# Editing a minibinder against a VOC family protein

The target is a VOC family protein from Actinomycetes.

Target sequence: MGPLADAEVVAFVPSSDLTRSGKFFAEVLGLTIVEATLYAVVARGAGTTVRITLVNELAPQPFTVLGWVVPDIGRAVADLTEHGVVFLRYPGMPQDVAGVWASPSGDKVAWFADPDGNVLSLTEFAGQLVTGAC

Starting binder: EKRYRVKLKVRKIKKGGKLYFRFRLFFYDEDGNLLDVKTFLIEDKNGKFDSLDYEMEAILNEDELKKPLPIIFEMMYFFVRR

Computed backbone of the complex, before any changes:
């Protein structure tokens, strides 16, 4: 058992505008705001805590900083698109019309950005056969 | 601004009695000249030998090319995670 195996992970996401970011995470992504201060907004989803941290200057990176595993990426993409999310497209990459990339193993991924340009993602793992027996 | 093309090719190969995913990244300038090839071998410990013939590409500007191409590397994970 590793030293952090039972510890809850907190994800930190930079923001140049906490009000805007808080609205996005709450109203678009559906997380619950559990704390809001002048310097941070804390949002909580199923077993995940996201601390949105105010920064003076932000240079978003071209990699995923936070992502969600979803049971049905098509539904998730459709729902987020209805809430105004525009999924990222990379020229030449085999993404469908909604922005979903399917790997040869059947795993599916879609990328989008928060209001500051931080890259976020959704992943649907292809079902390995999993019995309902624990 | 100058554009570059990066092509990813993924194949399964057998080497030394083991199976591998072979990832090749081909870098081209906008005139189509091959500038570089990077090759990665990752053992496929769980797989049977089957054909895999996957290709994709991205068109990048010079600033994007300086970065490590993280979206492409994120995608590579999904080939080998099983």
């Amino acid at each position: 058992m590793g030293p952090l195996a039972d510890a809850e992970v907190v994800a930190f996401v930079p923001s140049s505008d906490l009000t805007r970011s808080g609205k996005f995470f709450a109203e678009v992504l559906g997380l619950t705001i559990v704390e809001a201060t002048l310097y941070a907004v804390v949002a909580r989803g199923a077993g995940t805590t996201v601390r949105i941290t105010l920064v003076n200057e932000l240079a978003p990176q071209p990699f995923t900083v936070l992502g969600w595993v979803v049971p049905d990426i098509g539904r998730a993409v459709a729902d987020l698109t209805e809430h105004g999310v525009v999924f990222l497209r990379y020229p030449g990459m085999p993404q469908d019309v909604a922005g979903v990339w399917a790997s040869p193993s059947g795993d599916k991924v879609a990328w989008f950005a928060d209001p500051d340009g931080n890259v976020l993602s959704l992943t649907e793992f292809a079902g390995q056969l999993v019995t309902g027996a624990c | 601004e100058k554009r570059y093309r990066v092509k990813l090719k993924v194949r399964k190969i057998k080497k030394g009695g083991k199976l591998y995913f072979r990832f090749r990244l081909f870098f081209y300038d906008e005139d189509g000249n091959l500038l570089d090839v990077k090759t990665f071998l990752i053992e496929d410990k769980n797989g049977k030998f089957d054909s895999l013939d996957y290709e994709m590409e991205a068109i990048l500007n010079e600033d994007e090319l300086k970065k490590p191409l993280p979206i492409i590397f994120e995608m590579m994970y999904f080939f080998v995670r099983r």

Nothing here has been measured: every structure and every outcome is a computed prediction.

## The fourth strand and its neighboring loop

The first variant changes binder phenylalanine 49 to glutamate and serine 51 to proline, and I'd call the pair a predicted loser. Neither original loop residue has a steady target contact, so contacts don't explain why the variant cannot be placed reliably. The starting binder remains the template, the best design so far.

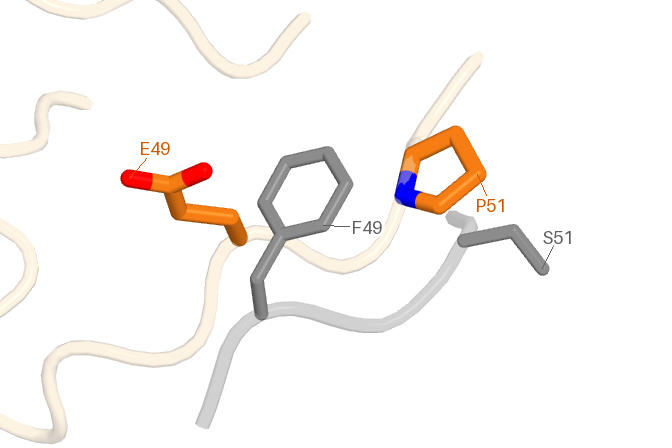
Phenylalanine 49 to glutamate and serine 51 to proline, with old side chains gray and new ones orange; target residues, blue in other close-ups, are too distant to appear. Each close-up shows one of several predicted models, with close polar atoms joined by dashes; the discussion ignores those that don't recur across predictions.

With leucine 52 to glutamate, alanine 58 to leucine, isoleucine 59 to lysine and isoleucine 72 to valine in place, the binder is predicted to underperform the template. Its position becomes uncertain. Strand residue Leu52 normally rests on target Pro104, where a charge may fit poorly, but no edit is isolated.

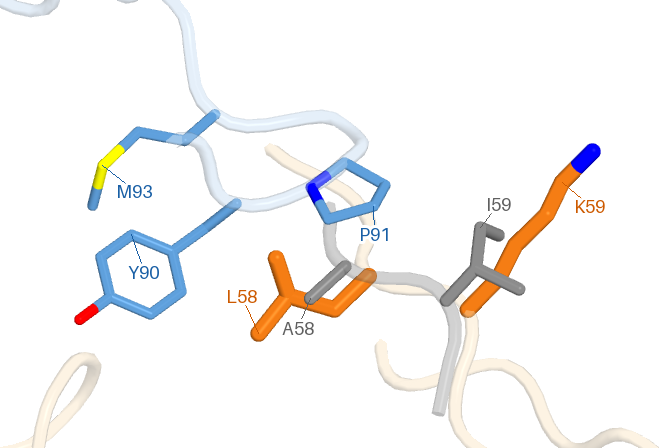
Alanine 58 to leucine and isoleucine 59 to lysine, near target Tyr90, Pro91 and Met93.

## The helix and its flanks

Applied to the template, isoleucine 71 to proline favors modelled binding. This helix position keeps its contacts with target Tyr90, Met93 and Trp111. Binder Met56 and Ala58 gain packing on target Gly92 and Pro91, respectively, while binder Pro70 trades target Phe63 for Tyr90. The compact ring may let its neighbors settle closer. This variant becomes the template.

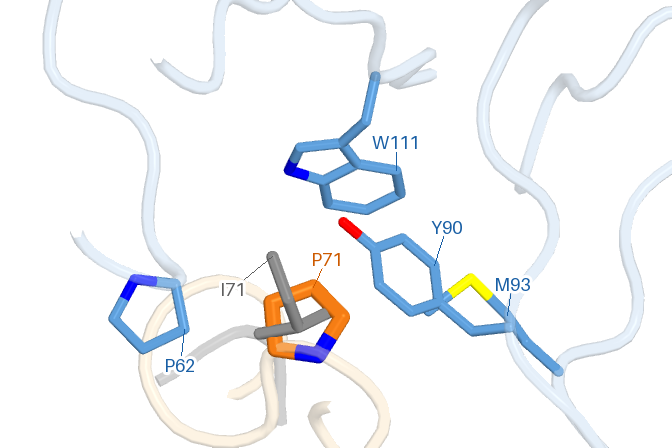
Isoleucine 71 to proline, among target Pro62, Tyr90, Met93 and Trp111.

With glutamate 57 to aspartate and phenylalanine 78 to arginine, predicted affinity falls sharply. Binder Glu57 only grazes target Gly92, whereas Phe78 on the helix nestles among target Trp101, Asp107, Val109 and Thr123. No dependable complex emerges, perhaps because that largely nonpolar pocket accommodates a charge poorly.

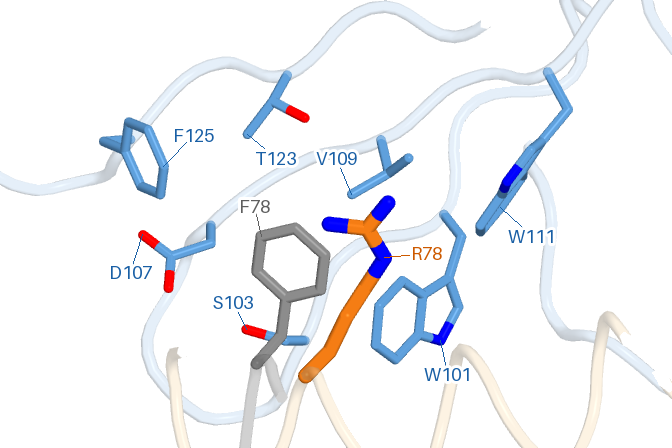
Phenylalanine 78 to arginine, overlaid on the earlier pose beside target Trp101, Asp107 and Val109.

The next variant combines tyrosine 54 to tryptophan, alanine 58 to leucine, proline 71 to lysine and phenylalanine 78 to valine. I'd call it a heavy predicted loser, with no clear docking position. It replaces binder Tyr54, which hydrogen-bonds to target Trp101, brings charge to a hydrophobic patch and shrinks the pocket residue. Any of these could contribute.

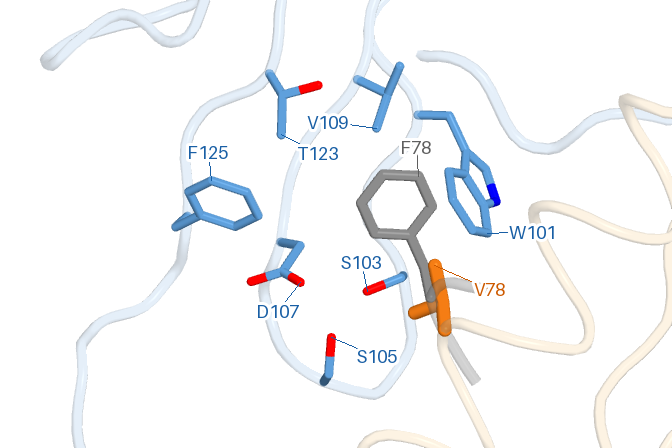
Phenylalanine 78 to valine, with target Trp101, Val109 and Thr123.

With tyrosine 77 to tryptophan in place, the modelled binder underperforms the template. Binder Tyr77 only brushes target Phe125, yet the larger ring leaves the binding mode unresolved. That light contact doesn't explain the loss.

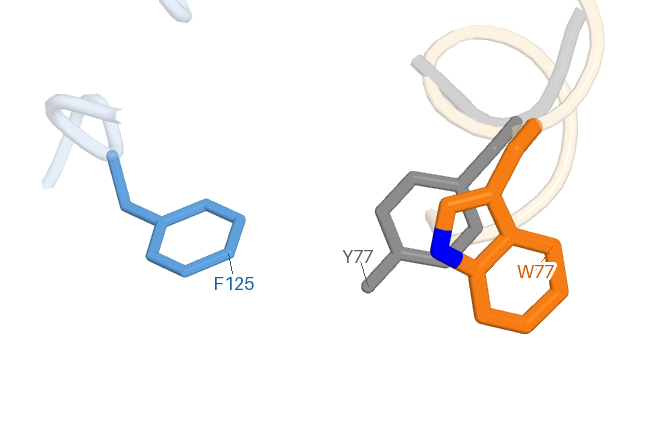
Tyrosine 77 to tryptophan, beside target Phe125.

Applied to the template, arginine 81 to leucine strongly disfavors predicted binding. Just beyond the helix, binder Arg81 lies against target Phe125 and forms a salt bridge with target Asp107. Leucine can pack but cannot pair with a charge, which may be why no reliable arrangement appears.

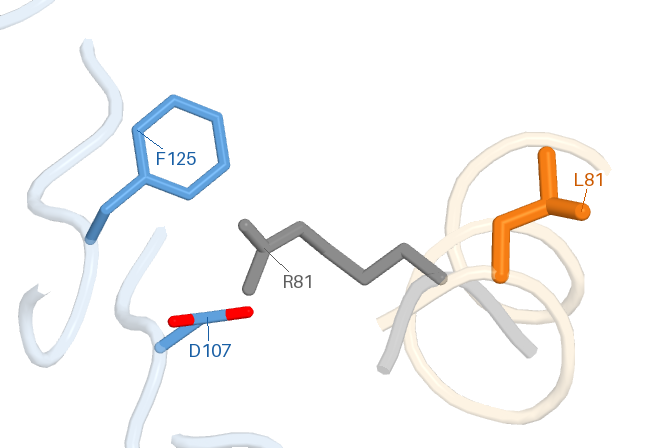
Arginine 81 to leucine, with target Asp107 and Phe125.

With phenylalanine 79 to glutamate, computed affinity drops steeply. Binder Phe79 covers the rings of target Trp101 and Pro104, and the variant has no convincing placement. A carboxylate there would probably have to shed water while gaining little in return.

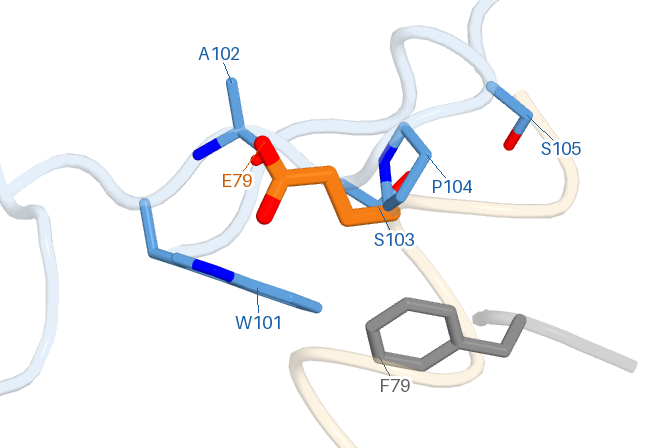
Phenylalanine 79 to glutamate, overlaid on the earlier pose near target Trp101 and Pro104.

I'd call tyrosine 77 to isoleucine a big loser for predicted binding. Again the docking is uncertain, and tyrosine's glancing contact with target Phe125 offers little explanation. Since tryptophan also loses, this position may be sensitive to shape.

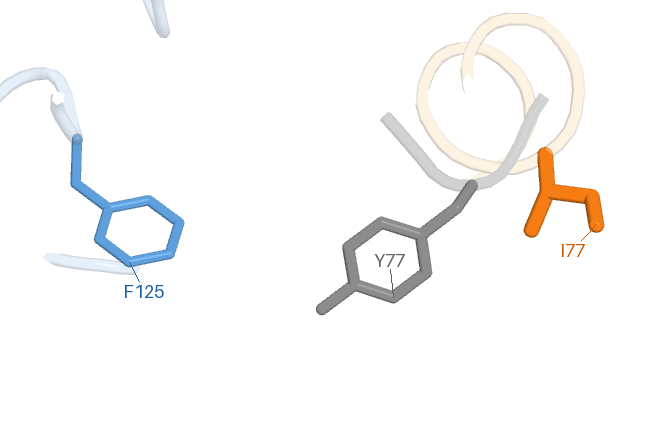
Tyrosine 77 to isoleucine, beside target Phe125.

With tyrosine 77 to methionine and phenylalanine 78 to threonine in place, the binder is expected to trail the template badly. Small, polar threonine seems a poor replacement for a ring against target Trp101 and Val109. However, the new contacts are unresolved, and binder position 77 is sensitive too.

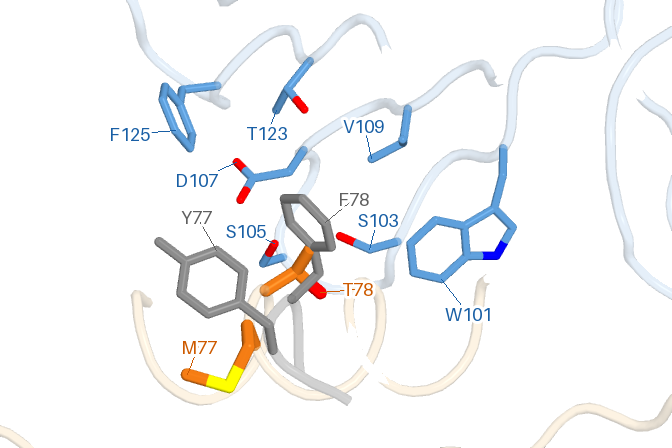
Tyrosine 77 to methionine and phenylalanine 78 to threonine, near target Trp101, Val109 and Phe125.

Applied together, glutamate 74 to aspartate and phenylalanine 78 to valine strongly disfavor modelled binding. From the helix, Glu74 hydrogen-bonds to target Trp111 and to both the side chain and backbone of target Thr64. Aspartate keeps the charge but may not reach, while valine probably underfills the pocket. The resulting complex is too uncertain to confirm either idea.

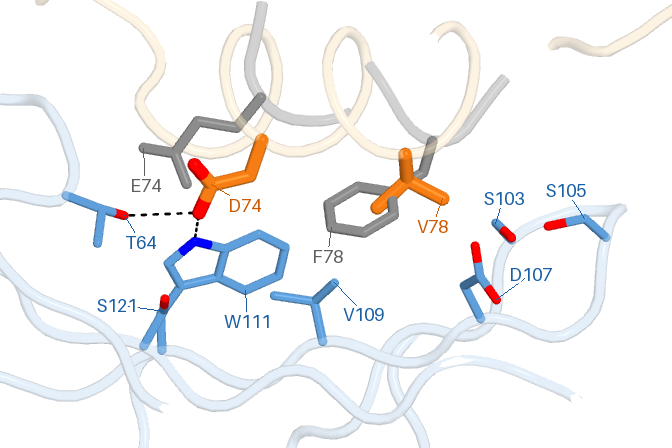
Glutamate 74 to aspartate and phenylalanine 78 to valine, with target Thr64, Val109 and Trp111.

With methionine 56 to glutamine, alanine 58 to phenylalanine, proline 71 to tryptophan and phenylalanine 79 to aspartate, predicted affinity plunges. The first three positions line the target loop from Tyr90 to Pro94, where added polarity or bulk may fit poorly. The variant finds no clear seat, echoing the earlier acid at binder position 79.

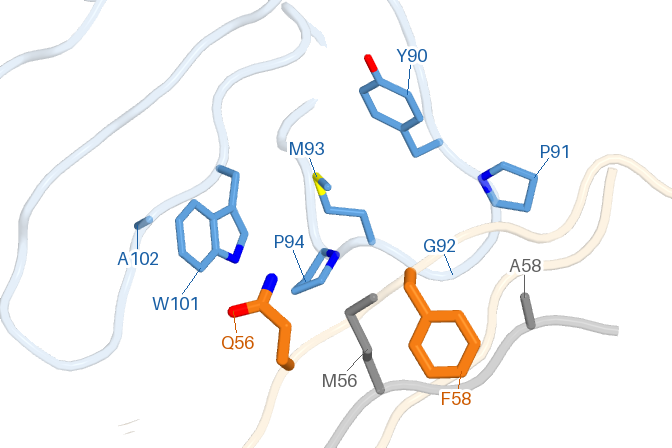
Methionine 56 to glutamine and alanine 58 to phenylalanine, overlaid on the earlier pose along target Tyr90 to Pro94.

I'd call leucine 69 to phenylalanine plus phenylalanine 78 to leucine a major predicted loser. Binder Leu69 only skims target Tyr90, so suspicion falls on the pocket, where being hydrophobic may not be enough. With paired edits and no trustworthy placement, that remains an inference.

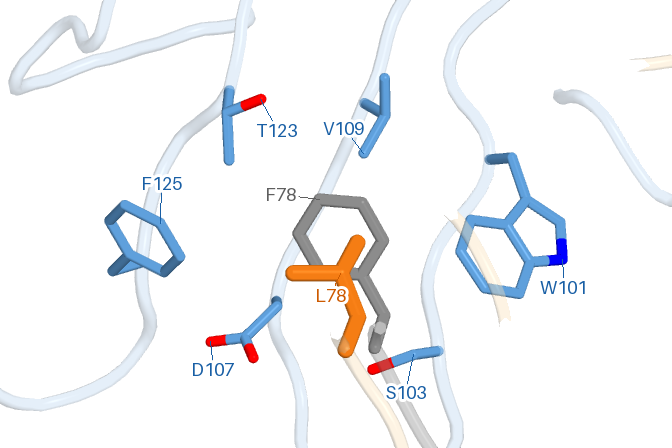
Phenylalanine 78 to leucine, among target Trp101, Val109 and Phe125.

With methionine 56, glutamate 57 and proline 71 each changed to arginine, plus phenylalanine 78 to tyrosine, the binder falls far short of the template in the prediction. Its docking is unresolved. Charges facing the mostly nonpolar loop around target Met93 could account for this, so the tyrosine cannot be judged separately.

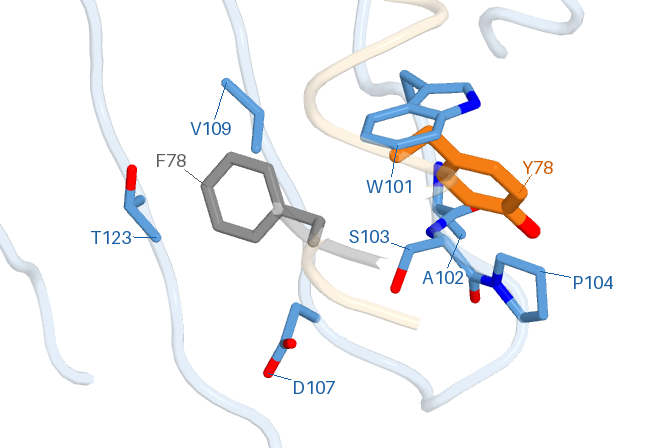
Phenylalanine 78 to tyrosine, overlaid on the earlier pose near target Trp101, Asp107 and Thr123.

## Around the target's Pro62 and Tyr90 loops

Applied to the template, proline 68 to tyrosine and proline 71 to isoleucine strongly favor predicted binding. Early in the helix, position 68 switches from target Pro62 to Tyr90 and Pro91, hydrogen-bonding to the latter's backbone. The restored binder Ile71 meets target Tyr90 and Trp111, and binder Pro70 returns from target Tyr90 to Phe63. This becomes the template. Because it differs from the starting binder only at position 68, the gain over that design belongs to tyrosine, probably through its longer reach.

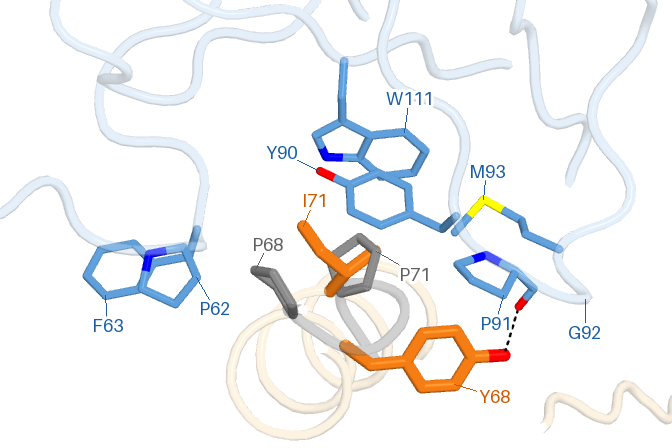
Proline 68 to tyrosine and proline 71 to isoleucine, with target Tyr90, Pro91 and Trp111.

With alanine 58 to valine and proline 70 to glutamate, expected affinity falls a long way. Binder Val58 keeps target Pro91 and adds Gly92, while binder Glu70 still lies on target Pro62 and Phe63. The contacts alone don't explain the drop, though a charge against those rings may be costly.

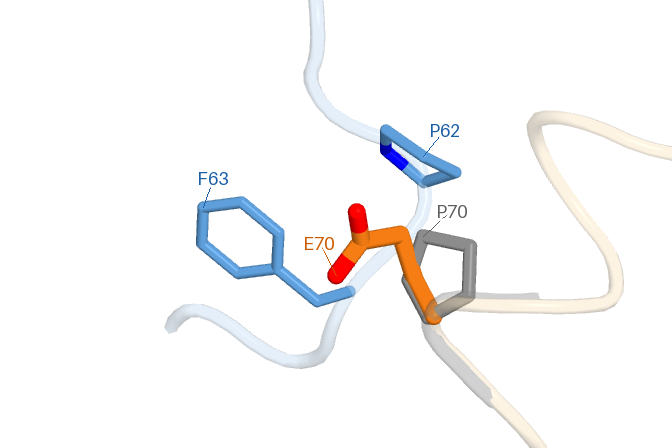
Proline 70 to glutamate, beside target Pro62 and Phe63.

The next variant combines glycine 16 to aspartate, glutamate 55 to serine, tyrosine 68 to isoleucine and methionine 75 to isoleucine. I'd call it a predicted winner, and it becomes the template. Positions 16 and 55 make no steady target contact before or after. Binder Ile68 keeps target Tyr90 but gives up Pro91 and its hydrogen bond, while binder Ile75 keeps target Trp101 and exchanges Met93 for Trp111.

Elsewhere, binder Met56, Ile71 and Tyr77 pick up target Pro94, Met93 and Phe125, respectively, and binder Phe78 loses a backbone hydrogen bond to target Ser105. Better nonpolar packing may outweigh the lost bonds, though no single edit can take the credit.

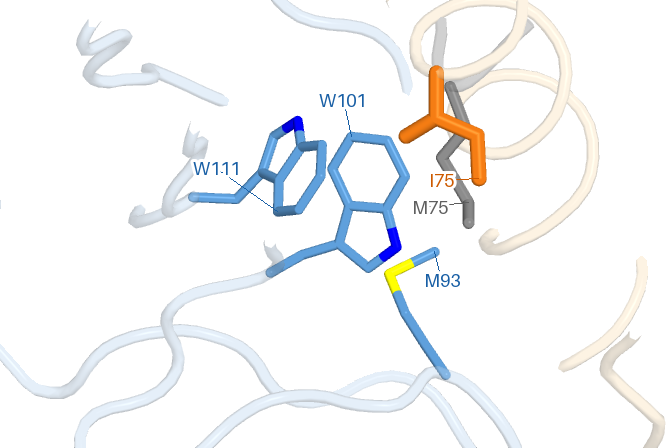
Methionine 75 to isoleucine, among target Met93, Trp101 and Trp111.

With methionine 56 to leucine in place, the binder roughly matches the template in predicted binding. Either strand residue sits against target Met93 and Pro94, suggesting that similarly sized hydrophobic side chains serve equally well. Binder Ile75 also gains target Met93, without evident benefit, and the template keeps methionine.

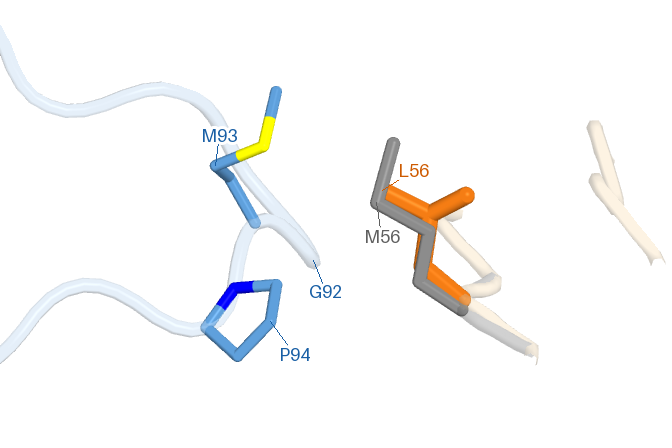
Methionine 56 to leucine, with target Gly92, Met93 and Pro94.

Applied together, lysine 66 to tyrosine, proline 70 to phenylalanine, isoleucine 71 to tryptophan and glutamate 74 to alanine heavily disfavor computed binding. The variant cannot be docked with confidence. Large rings may crowd the target's Pro62 and Tyr90 loops, and alanine cannot supply glutamate's hydrogen bonds to target Thr64 and Trp111.

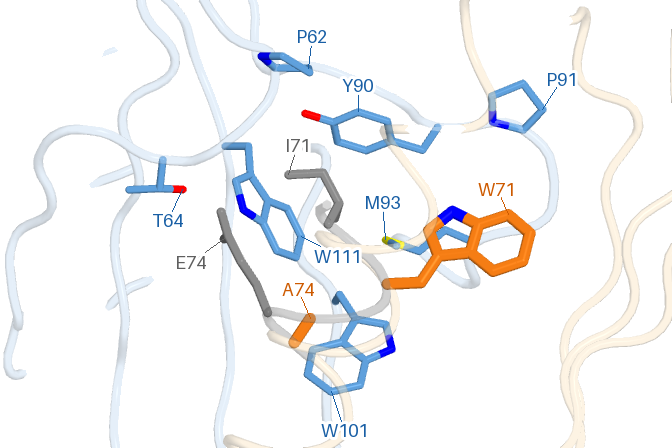
Isoleucine 71 to tryptophan and glutamate 74 to alanine, overlaid on the earlier pose near target Thr64, Tyr90 and Trp111.

## The whole interface

The best design overall is: EKRYRVKLKVRKIKKDGKLYFRFRLFFYDEDGNLLDVKTFLIEDKNGKFDSLDYSMEAILNEDELKKILPIIFEIMYFFVRR

It carries Asp16, Ser55, Ile68 and Ile75, has a confidently modelled interface and is predicted to bind far better than the start.

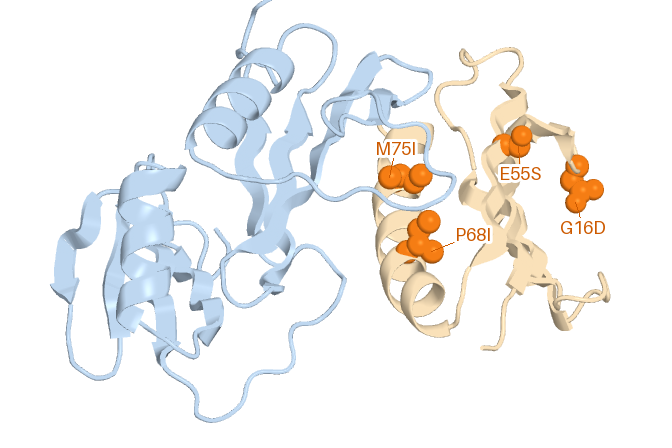
The final complex, with the target pale blue, the binder pale orange and side chains that differ from the start as orange spheres.

The predictions favor a binder helix with a mostly nonpolar face. That means Phe78 in the pocket by target Trp101 and Val109, Phe79 over target Trp101 and Pro104, and Pro70 against target Pro62 and Phe63. Compact hydrophobic residues suit binder positions 71 and 75, with tyrosine or isoleucine at 68 reaching target Tyr90. Tyrosine fares best at 77.

Alongside the helix, the favored strand keeps Leu52 and Tyr54 on target Pro104 and accepts methionine or leucine at 56. Charges appear useful where they have partners: binder Glu74 with target Thr64 and Trp111, and binder Arg81 with target Asp107.

The predictions argue most directly against an acid at binder position 79, leucine at 81, and tryptophan or isoleucine at 77. Combined edits also caution against replacing Phe78, shortening Glu74, or putting charges or large rings at 70 and 71.